User: Which surface does this antibody Fv cover on its target, a four helix bundle protein from Gemmatimonadota?

Target: MPNNPKNLMVLARARAFAVELHRAVDRRERLLGRASPGLRNQMLRASMSIPLNIAEGAGKDTRAEFAQFVGHAIGSANEVEQQMLLAQALTLFDGEIDPLLDECREIRMMLYGLRKRLQSID

Starting antibody: VH: QVQLVQSGAEVKKPGSSVKVSCKASGGIFINYGYHWVRQAPGQGLEWMGEIILLFALLDYNQRFKGRVTITADESTSTAYMELSSLRSEDTAVYYCARTSIKSSEQKFDIWGQGTLVTVSS VL: DIVMTQTPLSLSVTPGQPASISCRSSQSLLDSDGDLRLHWYLQKPGQSPQLLIYEASNRASGVPDRFSGSGSGTDFTLKISRVEAEDVGVYYCMQIKKLPYTFGQGTKLEIK

The predicted pose of the binder on its target:
Amino acid sequence: MPNNPKNLMVLARARAFAVELHRAVDRRERLLGRASPGLRNQMLRASMSIPLNIAEGAGKDTRAEFAQFVGHAIGSANEVEQQMLLAQALTLFDGEIDPLLDECREIRMMLYGLRKRLQSID
Amino acid sequence: QVQLVQSGAEVKKPGSSVKVSCKASGGIFINYGYHWVRQAPGQGLEWMGEIILLFALLDYNQRFKGRVTITADESTSTAYMELSSLRSEDTAVYYCARTSIKSSEQKFDIWGQGTLVTVSS
Amino acid sequence: DIVMTQTPLSLSVTPGQPASISCRSSQSLLDSDGDLRLHWYLQKPGQSPQLLIYEASNRASGVPDRFSGSGSGTDFTLKISRVEAEDVGVYYCMQIKKLPYTFGQGTKLEIK
């Protein structure tokens, strides 16, 4: 059903992204976890914050409040993108991360679209 | 290529309902919002509502006072608009149109061919 | 509802001459992101509408550069620098700032 958070497919997509990044990080645990444990932890935290902010916003009473939390999710998507680029530049990931970068950018574009639509109600 | 193909023309009696389909091809169905717009003969365009499955959003023009039901079926890549309690002034061409959800522009870049619904007693 | 008012409602133009269509909104169409929430569509005879200009001034893909849009706040203009026979149809402005989304009444362009 539309307008039901359980049917919010962008939330499910953001959640799947966080899971896939977590798995990619696990495949690099010896390198990333030992060489840059702070970056590893920040990447996982930022990636999980995307779906969690969407879910929290979807539970709010108004579309304006929802838009606010979508803004936080956009910020988390920006953060994790930079963290993935840092990890790649430090050779803690290779070209394997490129599909995740693409997915992060797509999710962010969708979140911009969502926020704009939520704001058209005021 | 990318298309929105609508169901055929219908003739209806006052008080009945009509359900118009809009089958999308090309692209991933849930990556788009689907709008419904109608045009009475010799008249301008009137926005009826929008559905976006990925965002769980469904919005209606309140002028229709709950007579409009918009749905979508991802498995068949088809959007639907049902208008109930039909009146003669509901005679119009009904268009579906889509917009990308990956941008904030909300431009209607692809339109269906239109479906003529005639309501006559 | 945001009321969209187009002028003129009908326009007859000699081929090769310019045309100008005005659209006024009852409320500002500038949103909090600084975007102008106004699109222009052309409905050629017997066809579905097609996008010409989005966000007041951006040409849609495949639209000739003789079409241009401008405006701010509540006043918007669509210009055709040299009208061609294929430009015949009805031009609509549409606001997408606030639900319900609304169109202008349309401007019918004909060749003289």

Model: It covers the target's last helix from Glu106 onward, the N-terminal stretch around Met9, and Arg63. Structures and outcomes here are computed, not measured, with binding changes reflecting how a structure prediction model rates each variant's interface. Numbering is sequential along each chain, without an antibody scheme.

User: Heavy-chain Asn31 in CDR-H1 grazes target Arg13 and Met110. What does N31F do?

Model: Computed binding holds steady, so the parent sequence stays. Phenylalanine rests against both residues, but that contact alone seems to add little.

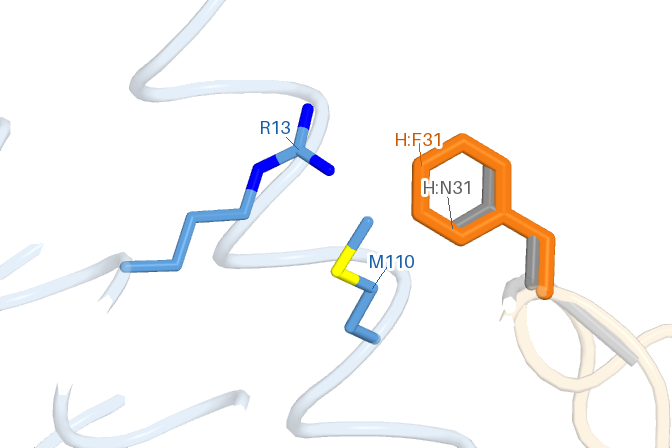
Heavy-chain N31F by target Arg13 and Met110, with the old side chain gray, the new orange and the target's residues blue. The close-ups each come from a single predicted structure, whose polar contacts are dashed; the text counts only contacts that most of the models share.

User: Heavy-chain Leu54 in CDR-H2 makes backbone hydrogen bonds with target Met9 and Val10, and lies against both and Met110. What about L54F?

Model: It ranks better and becomes the parent sequence. Phenylalanine keeps those neighbors and the backbone bond to Met9. The larger ring probably fills this nonpolar patch more fully.

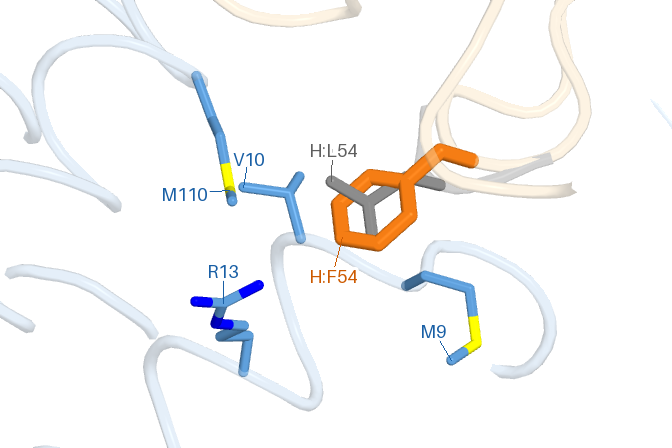
Heavy-chain L54F with target Met9, Val10, Arg13 and Met110.

User: Heavy-chain Ile101 in CDR-H3 also touches target Met110. How does I101Y fare?

Model: Computed binding goes down, and isoleucine stays. Tyrosine meets target Gly113 instead, while heavy-chain Leu57 shifts from target Arg117 to Leu118. The ring may be too large to sit where isoleucine does.

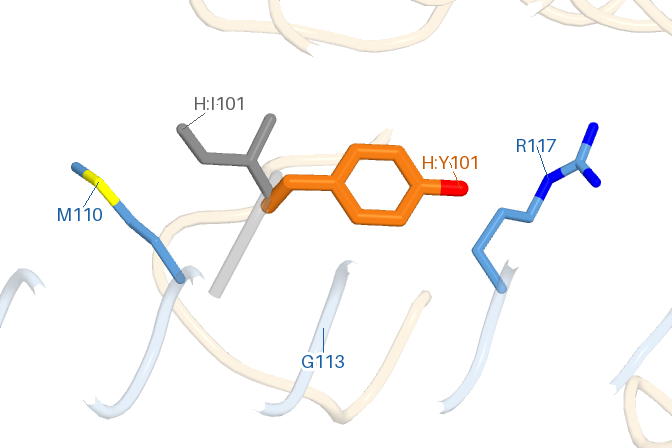
Heavy-chain I101Y with target Met110, Gly113 and Arg117.

User: And E105G, where heavy-chain Glu105 in CDR-H3 has no stable target contact?

Model: The variant ranks about level and is set aside. Glycine finds no partner either, suggesting that this side chain matters little to the interface.

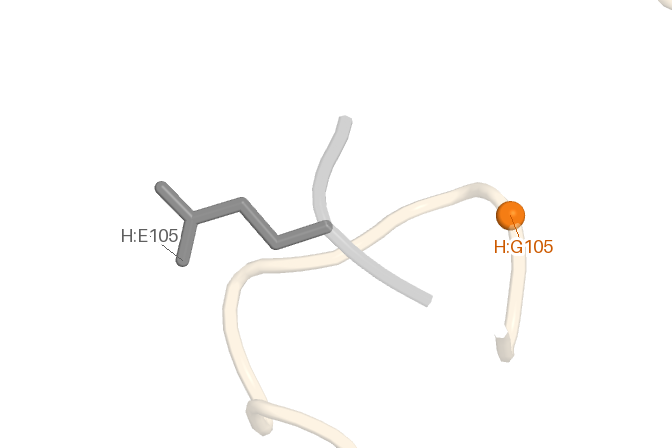
Heavy-chain E105G, with the old binder overlaid on the new pose and no target residue near enough to draw.

User: Heavy-chain Ile52 in CDR-H2 leans on target Arg117. What happens with I52Q?

Model: Predicted binding hardly moves, leaving the parent sequence in place. Glutamine has no lasting target contact, though a new hydrogen bond from light-chain Tyr101 to target Ser120 may compensate.

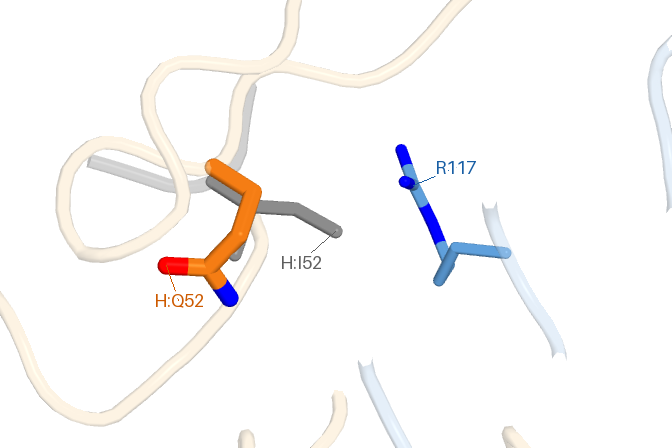
Heavy-chain I52Q beside target Arg117.

User: What if that same isoleucine against Arg117 is shortened, with I52V?

Model: This scores above the parent sequence and is carried forward. Valine retains the Arg117 contact, while light-chain Tyr101 both touches and hydrogen-bonds to target Ser120. A smaller nonpolar group may let the interface settle without giving up its packing.

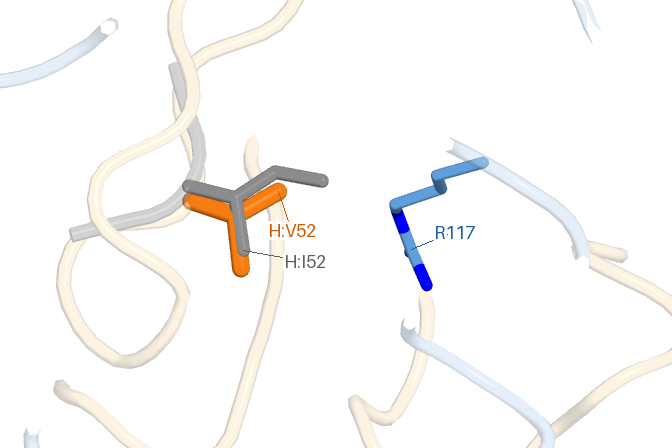
Heavy-chain I52V beside target Arg117.

User: Heavy-chain Lys102 in CDR-H3 forms a salt bridge with target Glu106 and touches Met109 and Met110. What does reversing its charge with K102D do?

Model: The ranking is much the same, and lysine stays. Aspartate still touches Glu106 and Met110, but now puts two negative charges together. The contacts do not explain why that is tolerated.

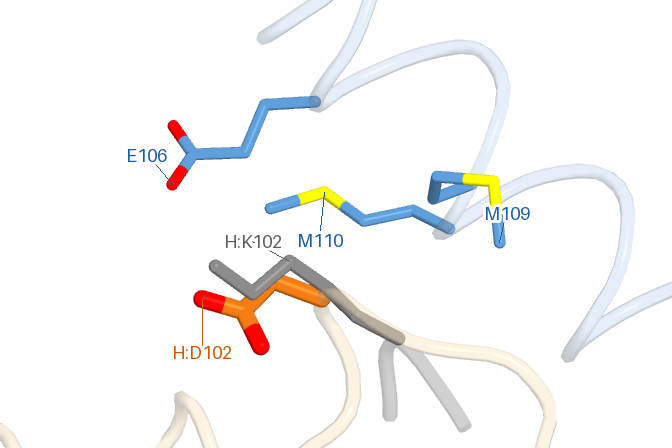
Heavy-chain K102D with target Glu106, Met109 and Met110.

User: Heavy-chain Leu58 in CDR-H2 only brushes target Arg63. How about L58Q?

Model: Computed binding is essentially unchanged, so the mutation is not kept. Glutamine's contact with Arg63 is just as marginal.

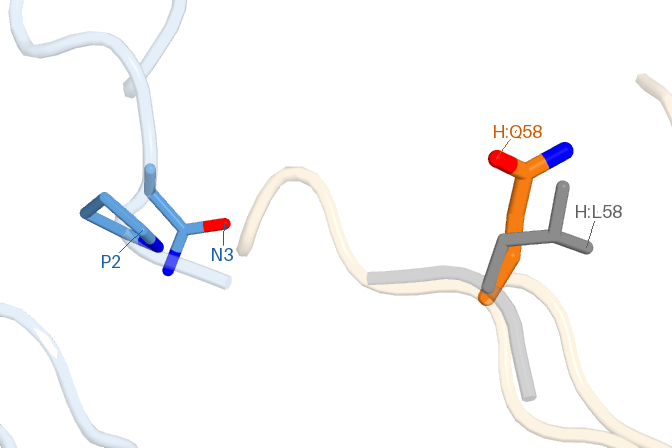
Heavy-chain L58Q near target Pro2 and Asn3.

User: And L58H, replacing the same lightly engaged leucine?

Model: It also scores alongside the parent sequence, which stays. Histidine merely skims Arg63, so side-chain identity here probably counts for little.

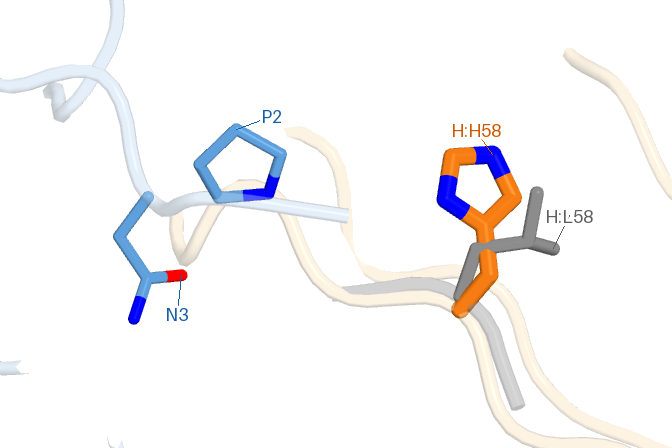
Heavy-chain L58H near target Pro2 and Asn3.

User: Heavy-chain Glu50 in CDR-H2 lies against target Arg117 and forms a salt bridge with it. What follows from E50I?

Model: Computed binding goes down sharply, and glutamate stays. The variant has no reliable predicted pose, so its contacts cannot be read. Isoleucine presumably leaves the arginine's charge poorly balanced among nonpolar neighbors.

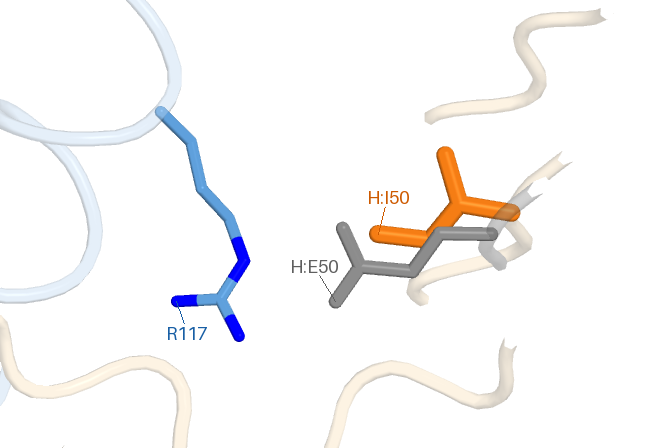
Heavy-chain E50I overlaid on the earlier design's pose, beside target Arg117.

User: Light-chain Lys98 in CDR-L3 has a salt bridge to target Asp122. How does K98L compare?

Model: The two rank about equally, and the parent sequence remains. Leucine rests on target Ser120 instead. A salt bridge to the target's last residue may be too exposed to be worth much.

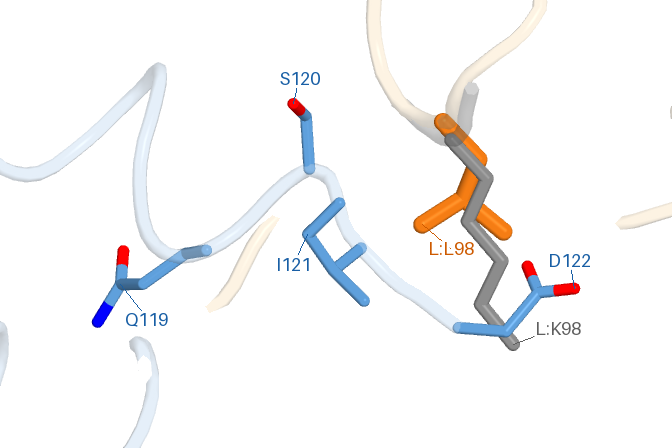
Light-chain K98L with target Gln119, Ser120, Ile121 and Asp122.

User: Heavy-chain Asp59 in CDR-H2 pairs its charge with target Arg63. What about D59N?

Model: It ranks worse and is dropped. Asparagine only grazes target Arg63 and Ile121, and target Arg117 loses both its salt bridge to heavy-chain Glu50 and its contact with heavy-chain Val52. Since asparagine is similar in size, the missing charge is the likely cause.

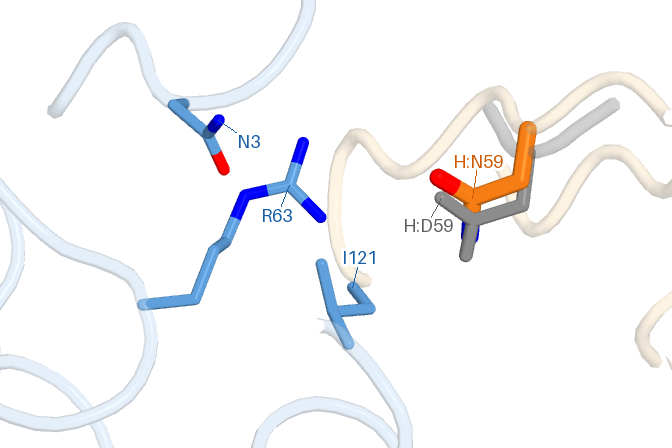
Heavy-chain D59N with target Asn3, Arg63 and Ile121.

User: Heavy-chain Leu57 in CDR-H2 sits against target Arg117. What does L57F give?

Model: The variant scores far below the parent sequence, so leucine stays. Phenylalanine reaches target Arg63, Leu114 and Leu118 as well as Arg117. Those added contacts do not explain the fall, though the ring might crowd the space near the two arginines.

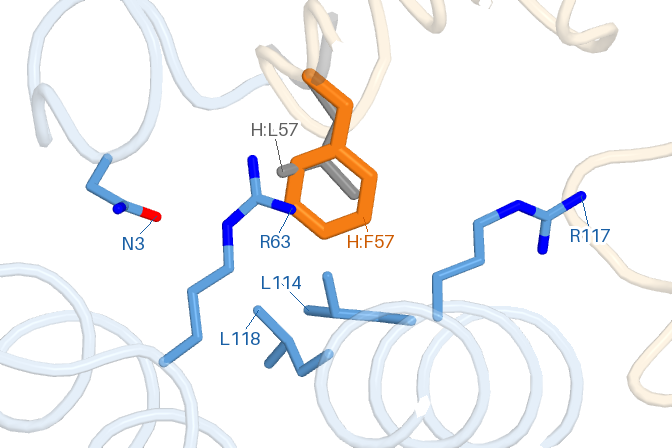
Heavy-chain L57F with target Asn3, Arg63, Leu114, Arg117 and Leu118.

User: In the current parent sequence, heavy-chain Asn31 has no consistent target contact. What does N31Y do?

Model: Computed binding goes up, making this the parent sequence. Tyrosine lies on target Met110 and hydrogen-bonds to Arg13. Its hydroxyl may supply what phenylalanine lacks, although the two mutations are made in different backgrounds.

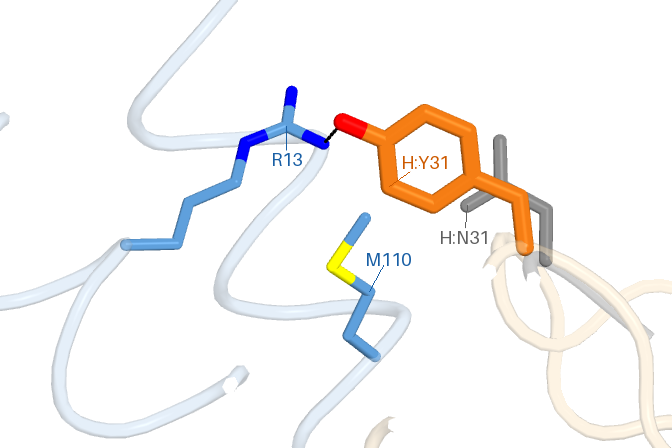
Heavy-chain N31Y with target Arg13 and Met110.

User: Light-chain Lys97 in CDR-L3 scarcely reaches target Ser120. And K97L?

Model: There is no clear change in rank, and lysine stays. Leucine is equally peripheral to Ser120, so neither side chain seems to contribute much.

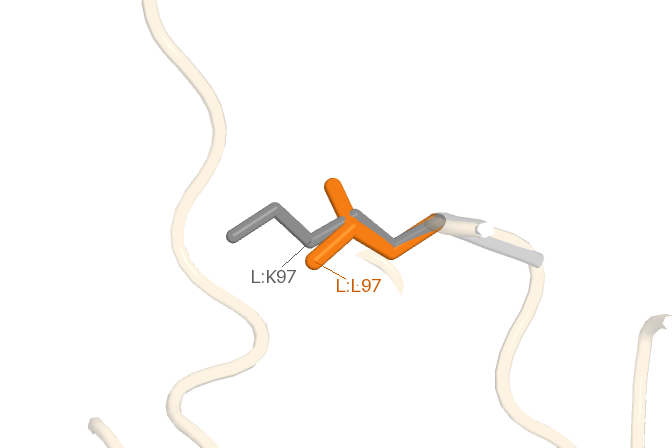
Light-chain K97L, with no target residue near enough to draw.

User: Heavy-chain Phe54 now touches target Met9, Val10, Arg13 and Met110, with backbone bonds to the first two. What happens on reverting it with F54L?

Model: The reversion ranks worse, so phenylalanine is retained. Leucine preserves the bonds and packing with Met9 and Val10 but loses Arg13 and Met110. This supports the idea that the ring helps by spanning both helices.

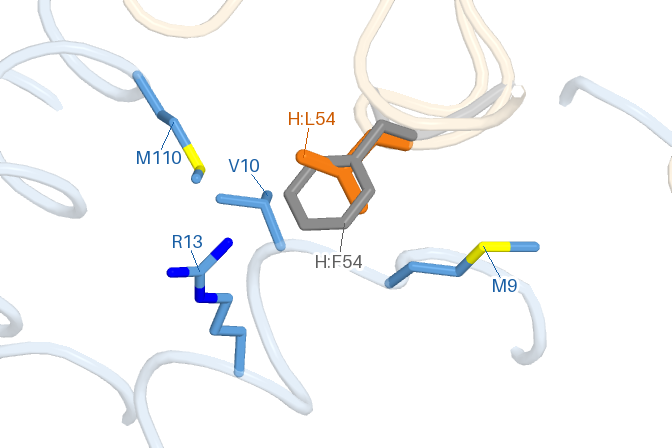
Heavy-chain F54L with target Met9, Val10, Arg13 and Met110.

User: Which design ranks best overall?

Model: The one carrying heavy-chain N31Y/I52V/L54F. It scores far above the start, with a confidently predicted interface.

Final antibody: VH: QVQLVQSGAEVKKPGSSVKVSCKASGGIFIYYGYHWVRQAPGQGLEWMGEIVLFFALLDYNQRFKGRVTITADESTSTAYMELSSLRSEDTAVYYCARTSIKSSEQKFDIWGQGTLVTVSS VL: DIVMTQTPLSLSVTPGQPASISCRSSQSLLDSDGDLRLHWYLQKPGQSPQLLIYEASNRASGVPDRFSGSGSGTDFTLKISRVEAEDVGVYYCMQIKKLPYTFGQGTKLEIK

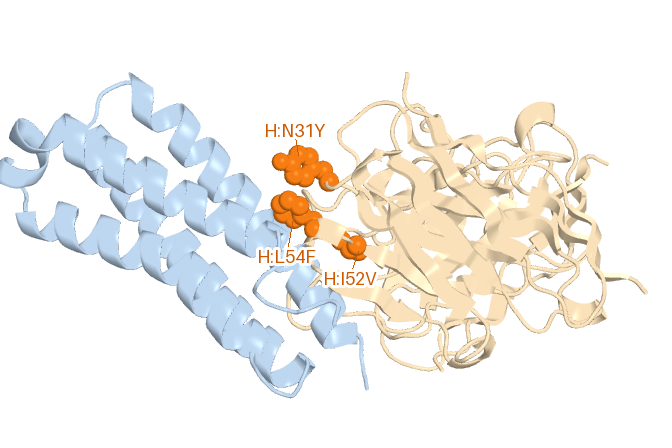
The whole final complex, with the target pale blue, the binder pale orange and side chains that differ from the start as orange spheres.

User: What does this target want from a binder?

Model: The predictions favor acidic side chains at heavy-chain 50 and 59, facing target Arg117 and Arg63. Around Arg117 they favor modestly sized nonpolar groups, valine at heavy-chain 52 and leucine at 57. The target patch of Met9, Val10, Arg13 and Met110 suits aromatics: phenylalanine at heavy-chain 54 and a hydrogen-bonding tyrosine at 31, with heavy-chain Ile101 alongside.

The modelled interface also has heavy-chain Phe55 lying across the helices and light-chain Asp31, Asp33 and Asp35 around target Lys116, though no variant tests them. The mutations at heavy-chain 58, 102 and 105 and light-chain 97 and 98 make little difference. The predictions argue against removing the charge at heavy-chain 50 or 59, and against bulky rings at heavy-chain 57 or 101.